Designing a minibinder against a sesame pentatricopeptide repeat protein

The target, from a mitochondrial pentatricopeptide repeat-containing protein of Sesamum, has the sequence: MRWPAVCSTPSSLARHCRALMRSCARHSVLGTGQKLHATVITSGLLDLPKTFLRNVILHMYAACGDVLAARKLFDEIPITQKDTVDWTMLMDCYSRGGLSMDALSLFVSMRREGY

The starting design is a 94-residue minibinder: MSPEETREHTRRALASIVELLLREAERFSTRLLRVVYRVLVSQVRKMVREAGGDAEARADLAELPAQLRKLRRKIARVERRRRRRRDRDDDDDD

Modelled complex:
């Protein structure tokens, strides 16, 4: 995937990727979200500080029901960059996948970490 | 752990979470309250299904539905209070 010229700066490109990822989550288009995730990786955008791209990608996978991908992203996000939405969306994803005990364990962990 | 030990451990965990939410619902977002409530209901339903016709297993779980009903009422009260505050604040903007 090639980025438009107006998105040539790393910050503007990250903002554009976040918007596209949110759209994939809203429309539950996992395949498109997976392709966008791969493009984010190959573009080196995940190395940029404080873009919160992993959080948005986590939310996209959780909304699309890909529990394993959502959990992998969740584990990669530093605890100082997680927020209650990250925890809540993963819990919701576990629950919809029939993994209620995993969701409950996650809630307990969330409380232990002070959220 | 045996199936019975697992059921009792899980029951205690669920009860503990329900008591926490009954005490502290106002500290949690509406979204989080709804998700955790749904998770609790889902797990209790699963445990009841797994108990089947086993009268002892069903008796061990018997208090959970009542605790969940109490929690649902608490969450509904919190949600209504939050709506009323938003409505009052909008009216007071004049």
């Amino acid at each position: 995937m090639r980025w438009p010229a107006v998105c040539s700066t790393p910050s503007s490109l990250a903002r554009h990727c976040r918007a596209l990822m949110r759209s994939c989550a809203r429309h539950s288009v996992l395949g498109t979200g997976q392709k966008l995730h791969a493009t984010v990786i190959t573009s080196g955008l995940l190395d940029l500080p404080k873009t919160f791209l992993r959080n948005v990608i986590l939310h996209m996978y959780a909304a699309c029901g890909d529990v394993l991908a959502a959990r992998k992203l969740f584990d990669e996000i530093p605890i100082t960059q997680k927020d209650t939405v990250d925890w809540t969306m993963l819990m919701d994803c576990y629950s919809r996948g029939g993994l209620s005990m995993d969701a409950l364990s996650l809630f307990v962990s969330m409380r232990r970490e002070g959220y | 752990m045996s199936p019975e030990e697992t059921r009792e451990h899980t029951r205690r965990a669920l009860a503990s979470i329900v008591e926490l939410l009954l005490r502290e619902a106002e500290r949690f977002s509406t979204r989080l309250l709804r998700v955790v409530y749904r998770v609790l209901v889902s797990q209790v339903r699963k445990m009841v299904r797994e108990a089947g016709g086993d009268a002892e297993a069903r008796a061990d779980l018997a208090e959970l539905p009542a605790q969940l009903r109490k929690l649902r009422r608490k969450i509904a009260r919190v949600e209504r209070r939050r709506r009323r505050r938003r409505d009052r604040d909008d009216d007071d903007d004049d």

The site is mostly helical. It includes the target's hydrophobic M91, M101, A103, L104, F107 and M110, polar T88, S95 and S100, and charged D92, R96 and R111. The binder meets it with two helices and the loop between them. All structures and outcomes here are computed predictions, untested by experiment. Each trial makes two substitutions in the parent sequence, meaning the best design so far.

Given L21->Q and R31->H, the variant is expected to fall far short of the parent sequence in binding the target. In the binder's first helix, position 21 only grazes the target's F107 with either side chain. In the second helix, R31 lies against the target's T88 and M89, while the shorter histidine reaches only T88. The binder's Q43 also leaves the target's L104. These modest changes do not fully explain so large a drop.

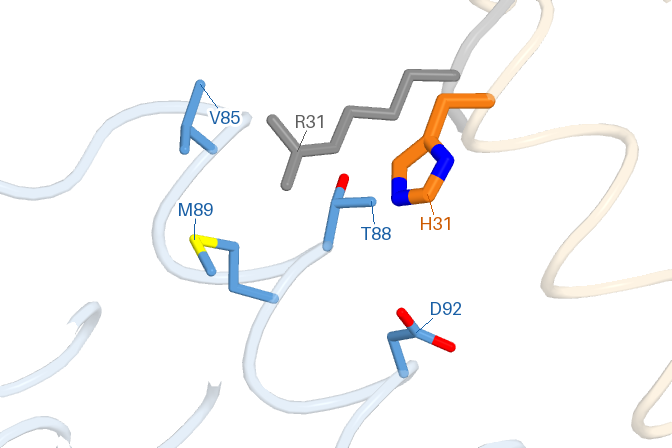
R31->H near the target's T88, M89 and D92, with the old side chain in gray, the new one in orange and target residues in blue. Dashes in these pictures mark polar contacts in a single prediction; the text goes by what most predictions agree on, which may be fewer bonds.

Between the parent sequence and the variant with L20->V and V35->E, the better predicted binder is the parent, by far. The variant has no reliable placement on the target. In the parent, L20 rests on the target's F107 and R111, and V35 sits against T88, M91 and D92. Valine may lack the reach needed at 20, and glutamate at 35 would bring a negative charge beside D92.

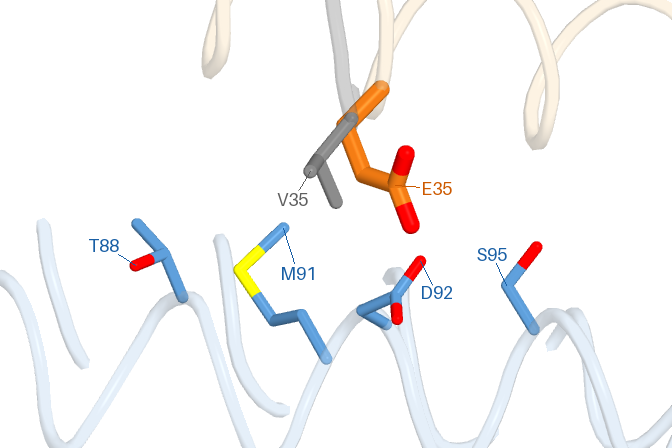
V35->E with the target's T88, M91, D92 and S95.

With E24->M and V35->F, the binder is predicted to underperform the parent sequence badly. Methionine cannot form the salt bridge that E24 makes with the target's R111. Phenylalanine keeps the target's M91 and D92 but loses T88, and the binder's L20 comes away from F107 and R111. The ring may be too bulky to let the helices seat as before.

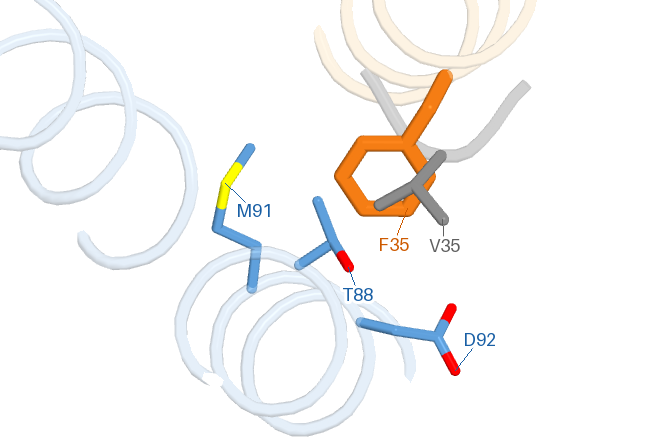
V35->F with the target's T88, M91 and D92.

With R38->P and Q43->E, predicted binding is much weaker than for the parent sequence, and no dependable complex emerges. Proline removes the salt bridge from the binder's R38 to the target's D92 and probably distorts the second helix. Glutamate puts a charge where Q43 lies against the target's S100, M101 and L104.

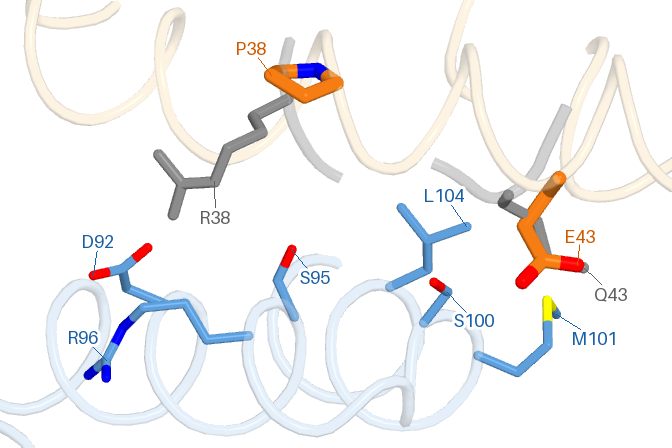
R38->P and Q43->E with the target's D92, S95, R96, S100, M101 and L104.

Given E24->V and V35->A, the variant is expected to bind far less well than the parent sequence. Its position on the target is uncertain. Valine cannot pair with the target's R111, and alanine would fill less of the space beside T88, M91 and D92. Shrinking the binder's residue 35 may therefore be as costly as enlarging it.

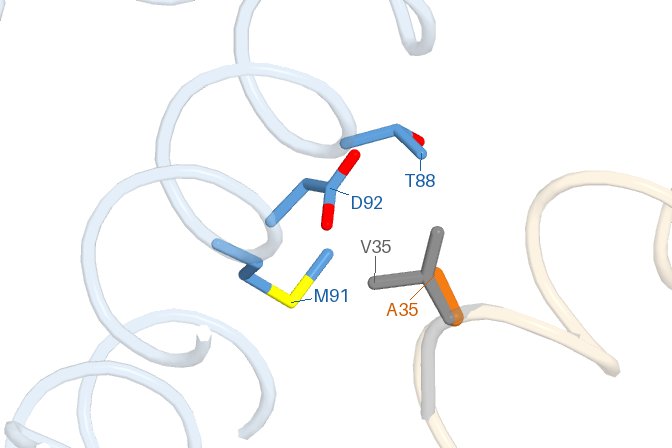
V35->A with the target's T88, M91 and D92, the variant superimposed on the parent.

Between the parent sequence and the variant with L20->Y and Y37->H, the better predicted binder is the variant. Tyrosine keeps leucine's contacts with the target's F107 and R111, and its ring plausibly suits both an aromatic neighbor and arginine's flat, charged end. Position 37 has no lasting target contact before or after. The binder's L21 now meets F107, while R38 and Q43 gain hydrogen bonds to the target's S95 and S100, respectively. The E24 salt bridge is lost, so it appears dispensable. Both substitutions carry forward into a new parent sequence.

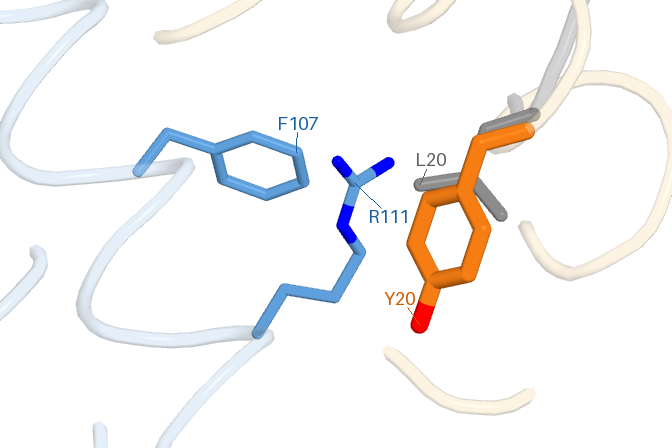
L20->Y with the target's F107 and R111.

With L32->E and Q43->D, the binder is predicted to do far worse than the parent sequence. L32 nestles against the target's T88, M91 and M110, whereas glutamate finds no stable partner. Aspartate gives up Q43's contacts with the target's S100, M101 and L104 and pairs with R111 in a different binding arrangement. Charges seem ill suited to these largely hydrophobic surroundings.

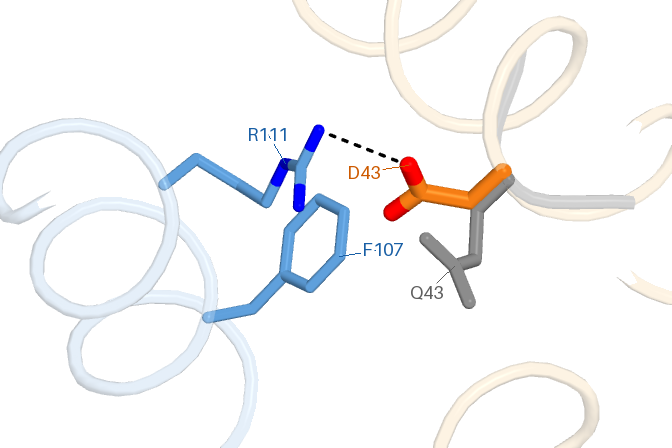
Q43->D with the target's F107 and R111, the parent superimposed on the variant.

With Y20->R and L32->M, modelled binding is much weaker than for the parent sequence. Methionine keeps all of leucine's partners and adds the target's F107. Arginine, however, loses tyrosine's packing and brings a positive charge near the target's R111, as the binder's R27 now does too. Repulsion is a likely cause, even though the E24 salt bridge returns.

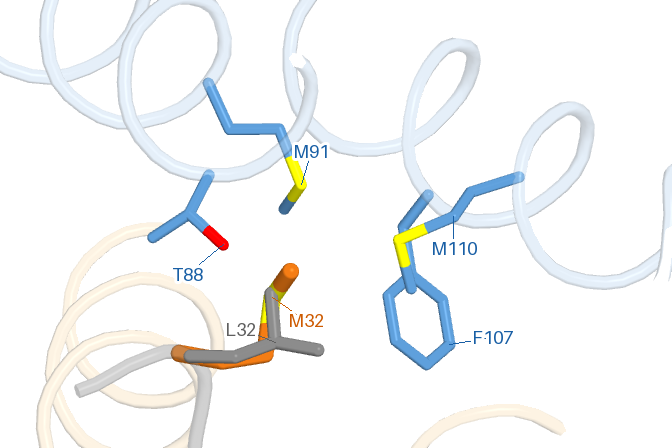
L32->M with the target's T88, M91, F107 and M110.

Given V36->L and S42->Q, the variant is expected to surpass the parent sequence in binding the target. Both substitutions lengthen side chains on the binder's second helix. Leucine stays on the target's F107, and the binder's loop residue F28 joins it there. S42 only brushes the target's S100, but glutamine reaches S95 and hydrogen bonds to both its side chain and its backbone. Either change could supply the gain, and both enter the parent sequence.

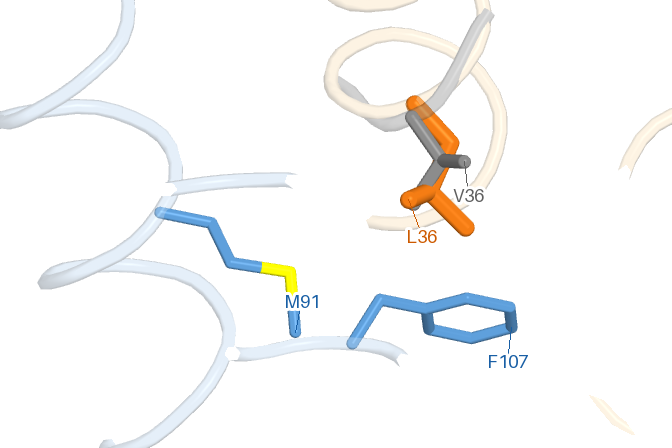
V36->L with the target's M91 and F107.

Between the parent sequence and the variant with L14->F and Q42->H, the better predicted binder is the parent. Phenylalanine loses L14's marginal contact with the target's L104, and the binder's Q43 also leaves that residue. Histidine keeps a hydrogen bond to the target's S95 but misses its backbone, perhaps because a rigid ring adapts less readily than glutamine.

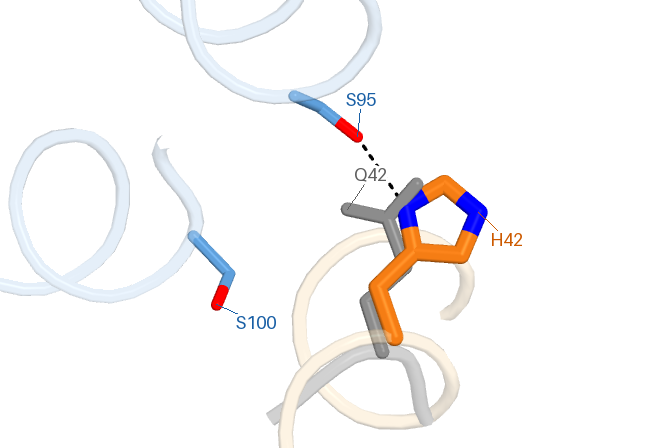
Q42->H with the target's S95 and S100.

With L32->I and L40->I, the binder is predicted to underperform the parent sequence. I32 retains the target's T88, M91 and M110, but I40 scarcely reaches L104, which L40 lies firmly against. The binder's L21 also slips off F107, although L14 gains L104. Isoleucine is as large as leucine but branches nearer the backbone, so shape seems to matter as well as hydrophobicity.

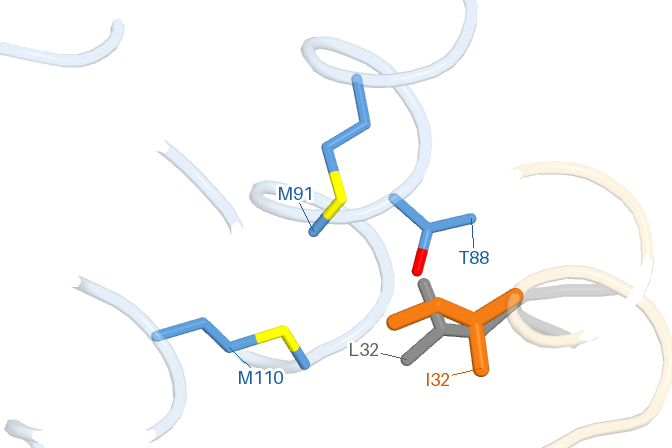
L32->I with the target's T88, M91 and M110.

With L36->N and L40->I, predicted binding is much weaker than for the parent sequence. I40 again loosens from the target's L104. Asparagine still touches F107, but the binder's F28 no longer does. The previous trial shares L40->I and loses less, which suggests that a polar amide fits poorly against the F107 ring.

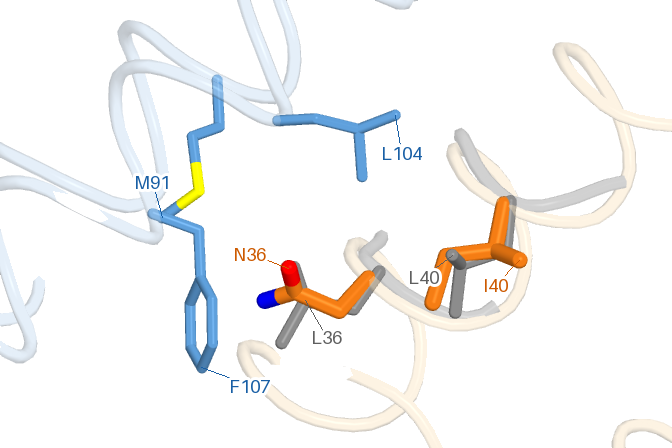
L36->N and L40->I with the target's M91, L104 and F107.

Given H9->R and R31->K, the variant is expected to roughly equal the parent sequence in binding the target. Position 9 stays out of steady contact. Lysine preserves R31's contact with the target's T88 and adds a salt bridge to D92. That may add little because the binder's R38 already pairs with D92. Neither substitution is kept.

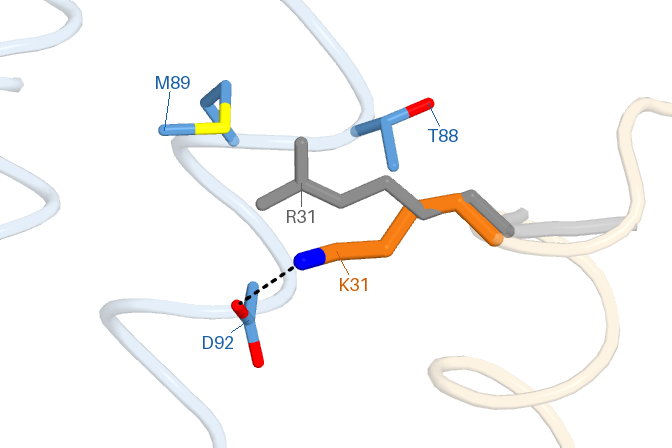
R31->K with the target's T88, M89 and D92.

Between the parent sequence and the variant with L14->M and V35->R, the parent is by far the better predicted binder. Methionine loses the slight contact with the target's L104. Arginine forms a salt bridge with D92 but abandons M91, while the binder's L32 loses M91 and M110 and its R31 loses T88. The new charge pair apparently cannot repay the disrupted packing.

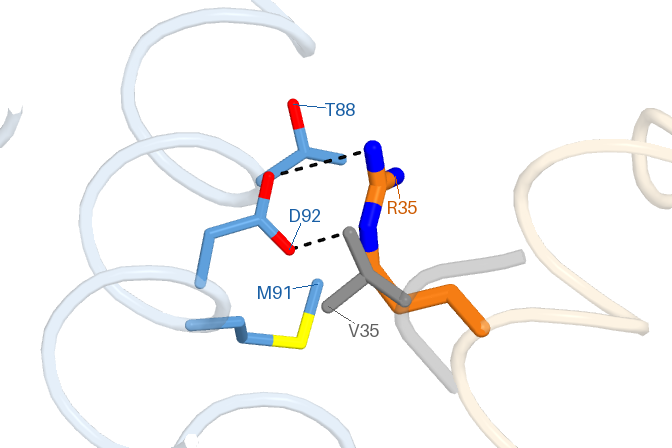
V35->R with the target's T88, M91 and D92.

With Y20->N and R38->F, the binder is predicted to underperform the parent sequence. Asparagine hydrogen bonds to the target's R111 but leaves F107. Phenylalanine can make neither R38's salt bridge to D92 nor its hydrogen bond to S95, and the binder's Q42 and Q43 lose their hydrogen bonds too. Keeping this polar network seems to matter more than relieving R38's closeness to the target's like-charged R96.

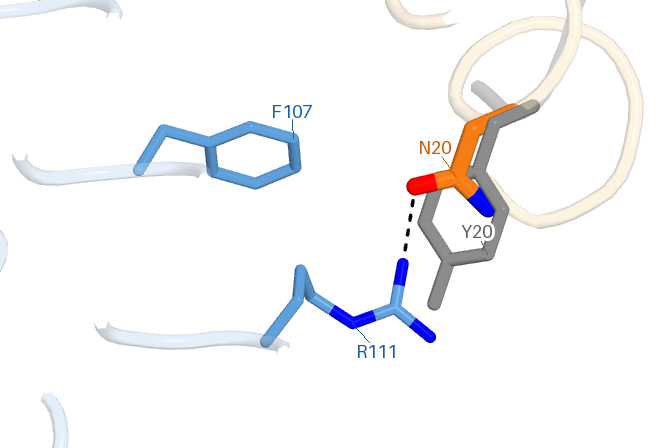
Y20->N with the target's F107 and R111.

With L36->N and R38->L, computed binding is much weaker than for the parent sequence. Once more N36 touches the target's F107 while the binder's F28 withdraws. L38 loses the salt bridge to D92 and only skims S95. The pair puts a polar group on a hydrophobic patch and a hydrophobic group on a polar one, and both probably contribute.

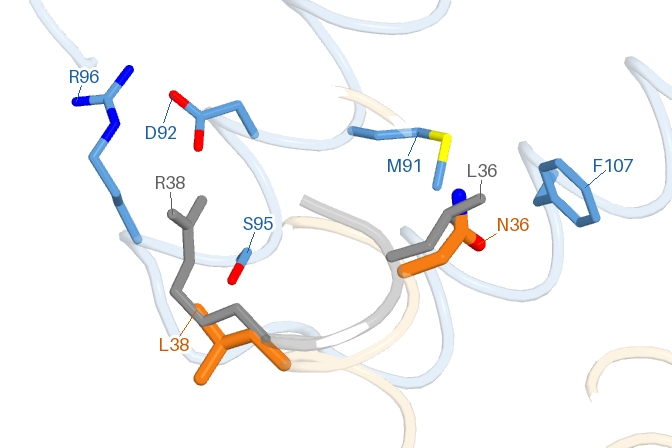
L36->N and R38->L with the target's M91, D92, S95, R96 and F107.

Given R31->H and V35->Y, the variant is expected to fall far below the parent sequence in binding the target. It cannot be placed with confidence, so its contacts are unknown. Tyrosine may crowd the space that V35 fills beside the target's M91 and D92. However, R31->H also accompanies a large predicted loss in the first trial, so the cause is unresolved.

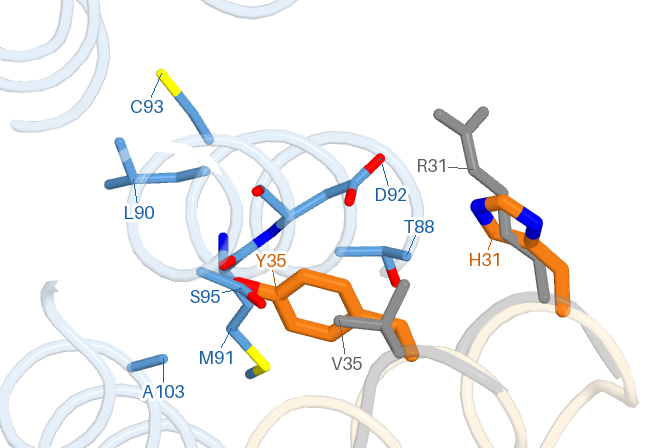
R31->H and V35->Y with the target's T88, M91, D92 and S95, the variant superimposed on the parent.

Between the parent sequence and the variant with L36->R and R38->I, the parent is much the better predicted binder. The variant sits differently, with R36 against the target's L104 and V108 in place of F107. I38 has no steady contact, so the links to D92 and S95 are gone. Losing both anchors plausibly explains the shift.

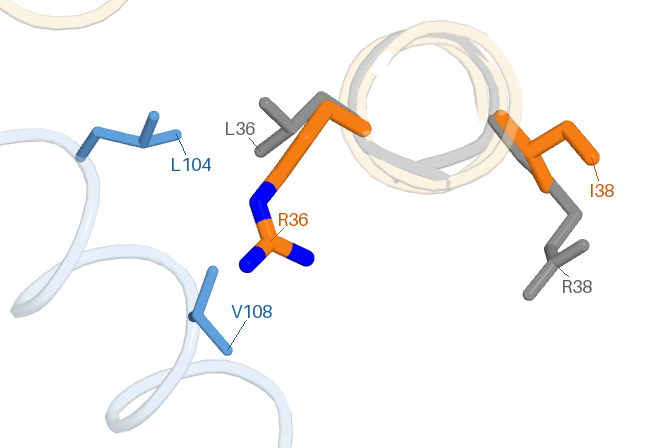
L36->R and R38->I with the target's L104 and V108, the parent superimposed on the variant.

The best design overall carries L20->Y, Y37->H, V36->L and S42->Q. It is predicted to bind far better than the starting design, with a confidently modelled interface.

Its sequence is: MSPEETREHTRRALASIVEYLLREAERFSTRLLRVLHRVLVQQVRKMVREAGGDAEARADLAELPAQLRKLRRKIARVERRRRRRRDRDDDDDD

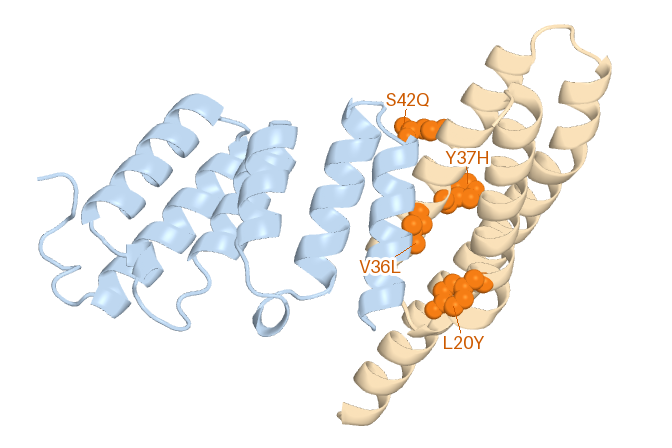
The whole final complex, with the target in pale blue, the binder in pale orange and side chains that differ from the start as orange spheres.

Because the substitutions come in pairs, preferences at single positions remain inferences. The predictions favor a hydrophobic cluster around the target's F107, built from the binder's I17, Y20, L21, F28 and L36, with the aromatic Y20 also covering R111. They favor leucine at binder position 32 against M91 and M110, and V39 and L40 against L104. At binder position 35 they favor compact valine, since every variant with a smaller, larger or charged residue there is predicted to bind far worse.

On the polar side, the predictions favor the binder's R38 pairing with D92 and bonding to S95, Q42 reaching S95, and Q43 bonding to S100. Either arginine or lysine appears to serve at binder position 31. They disfavor polar or charged residues at 32 and 36, arginine at 20 beside the target's R111, acids at 43, proline or hydrophobic residues at 38, and salt bridges gained at the expense of close packing.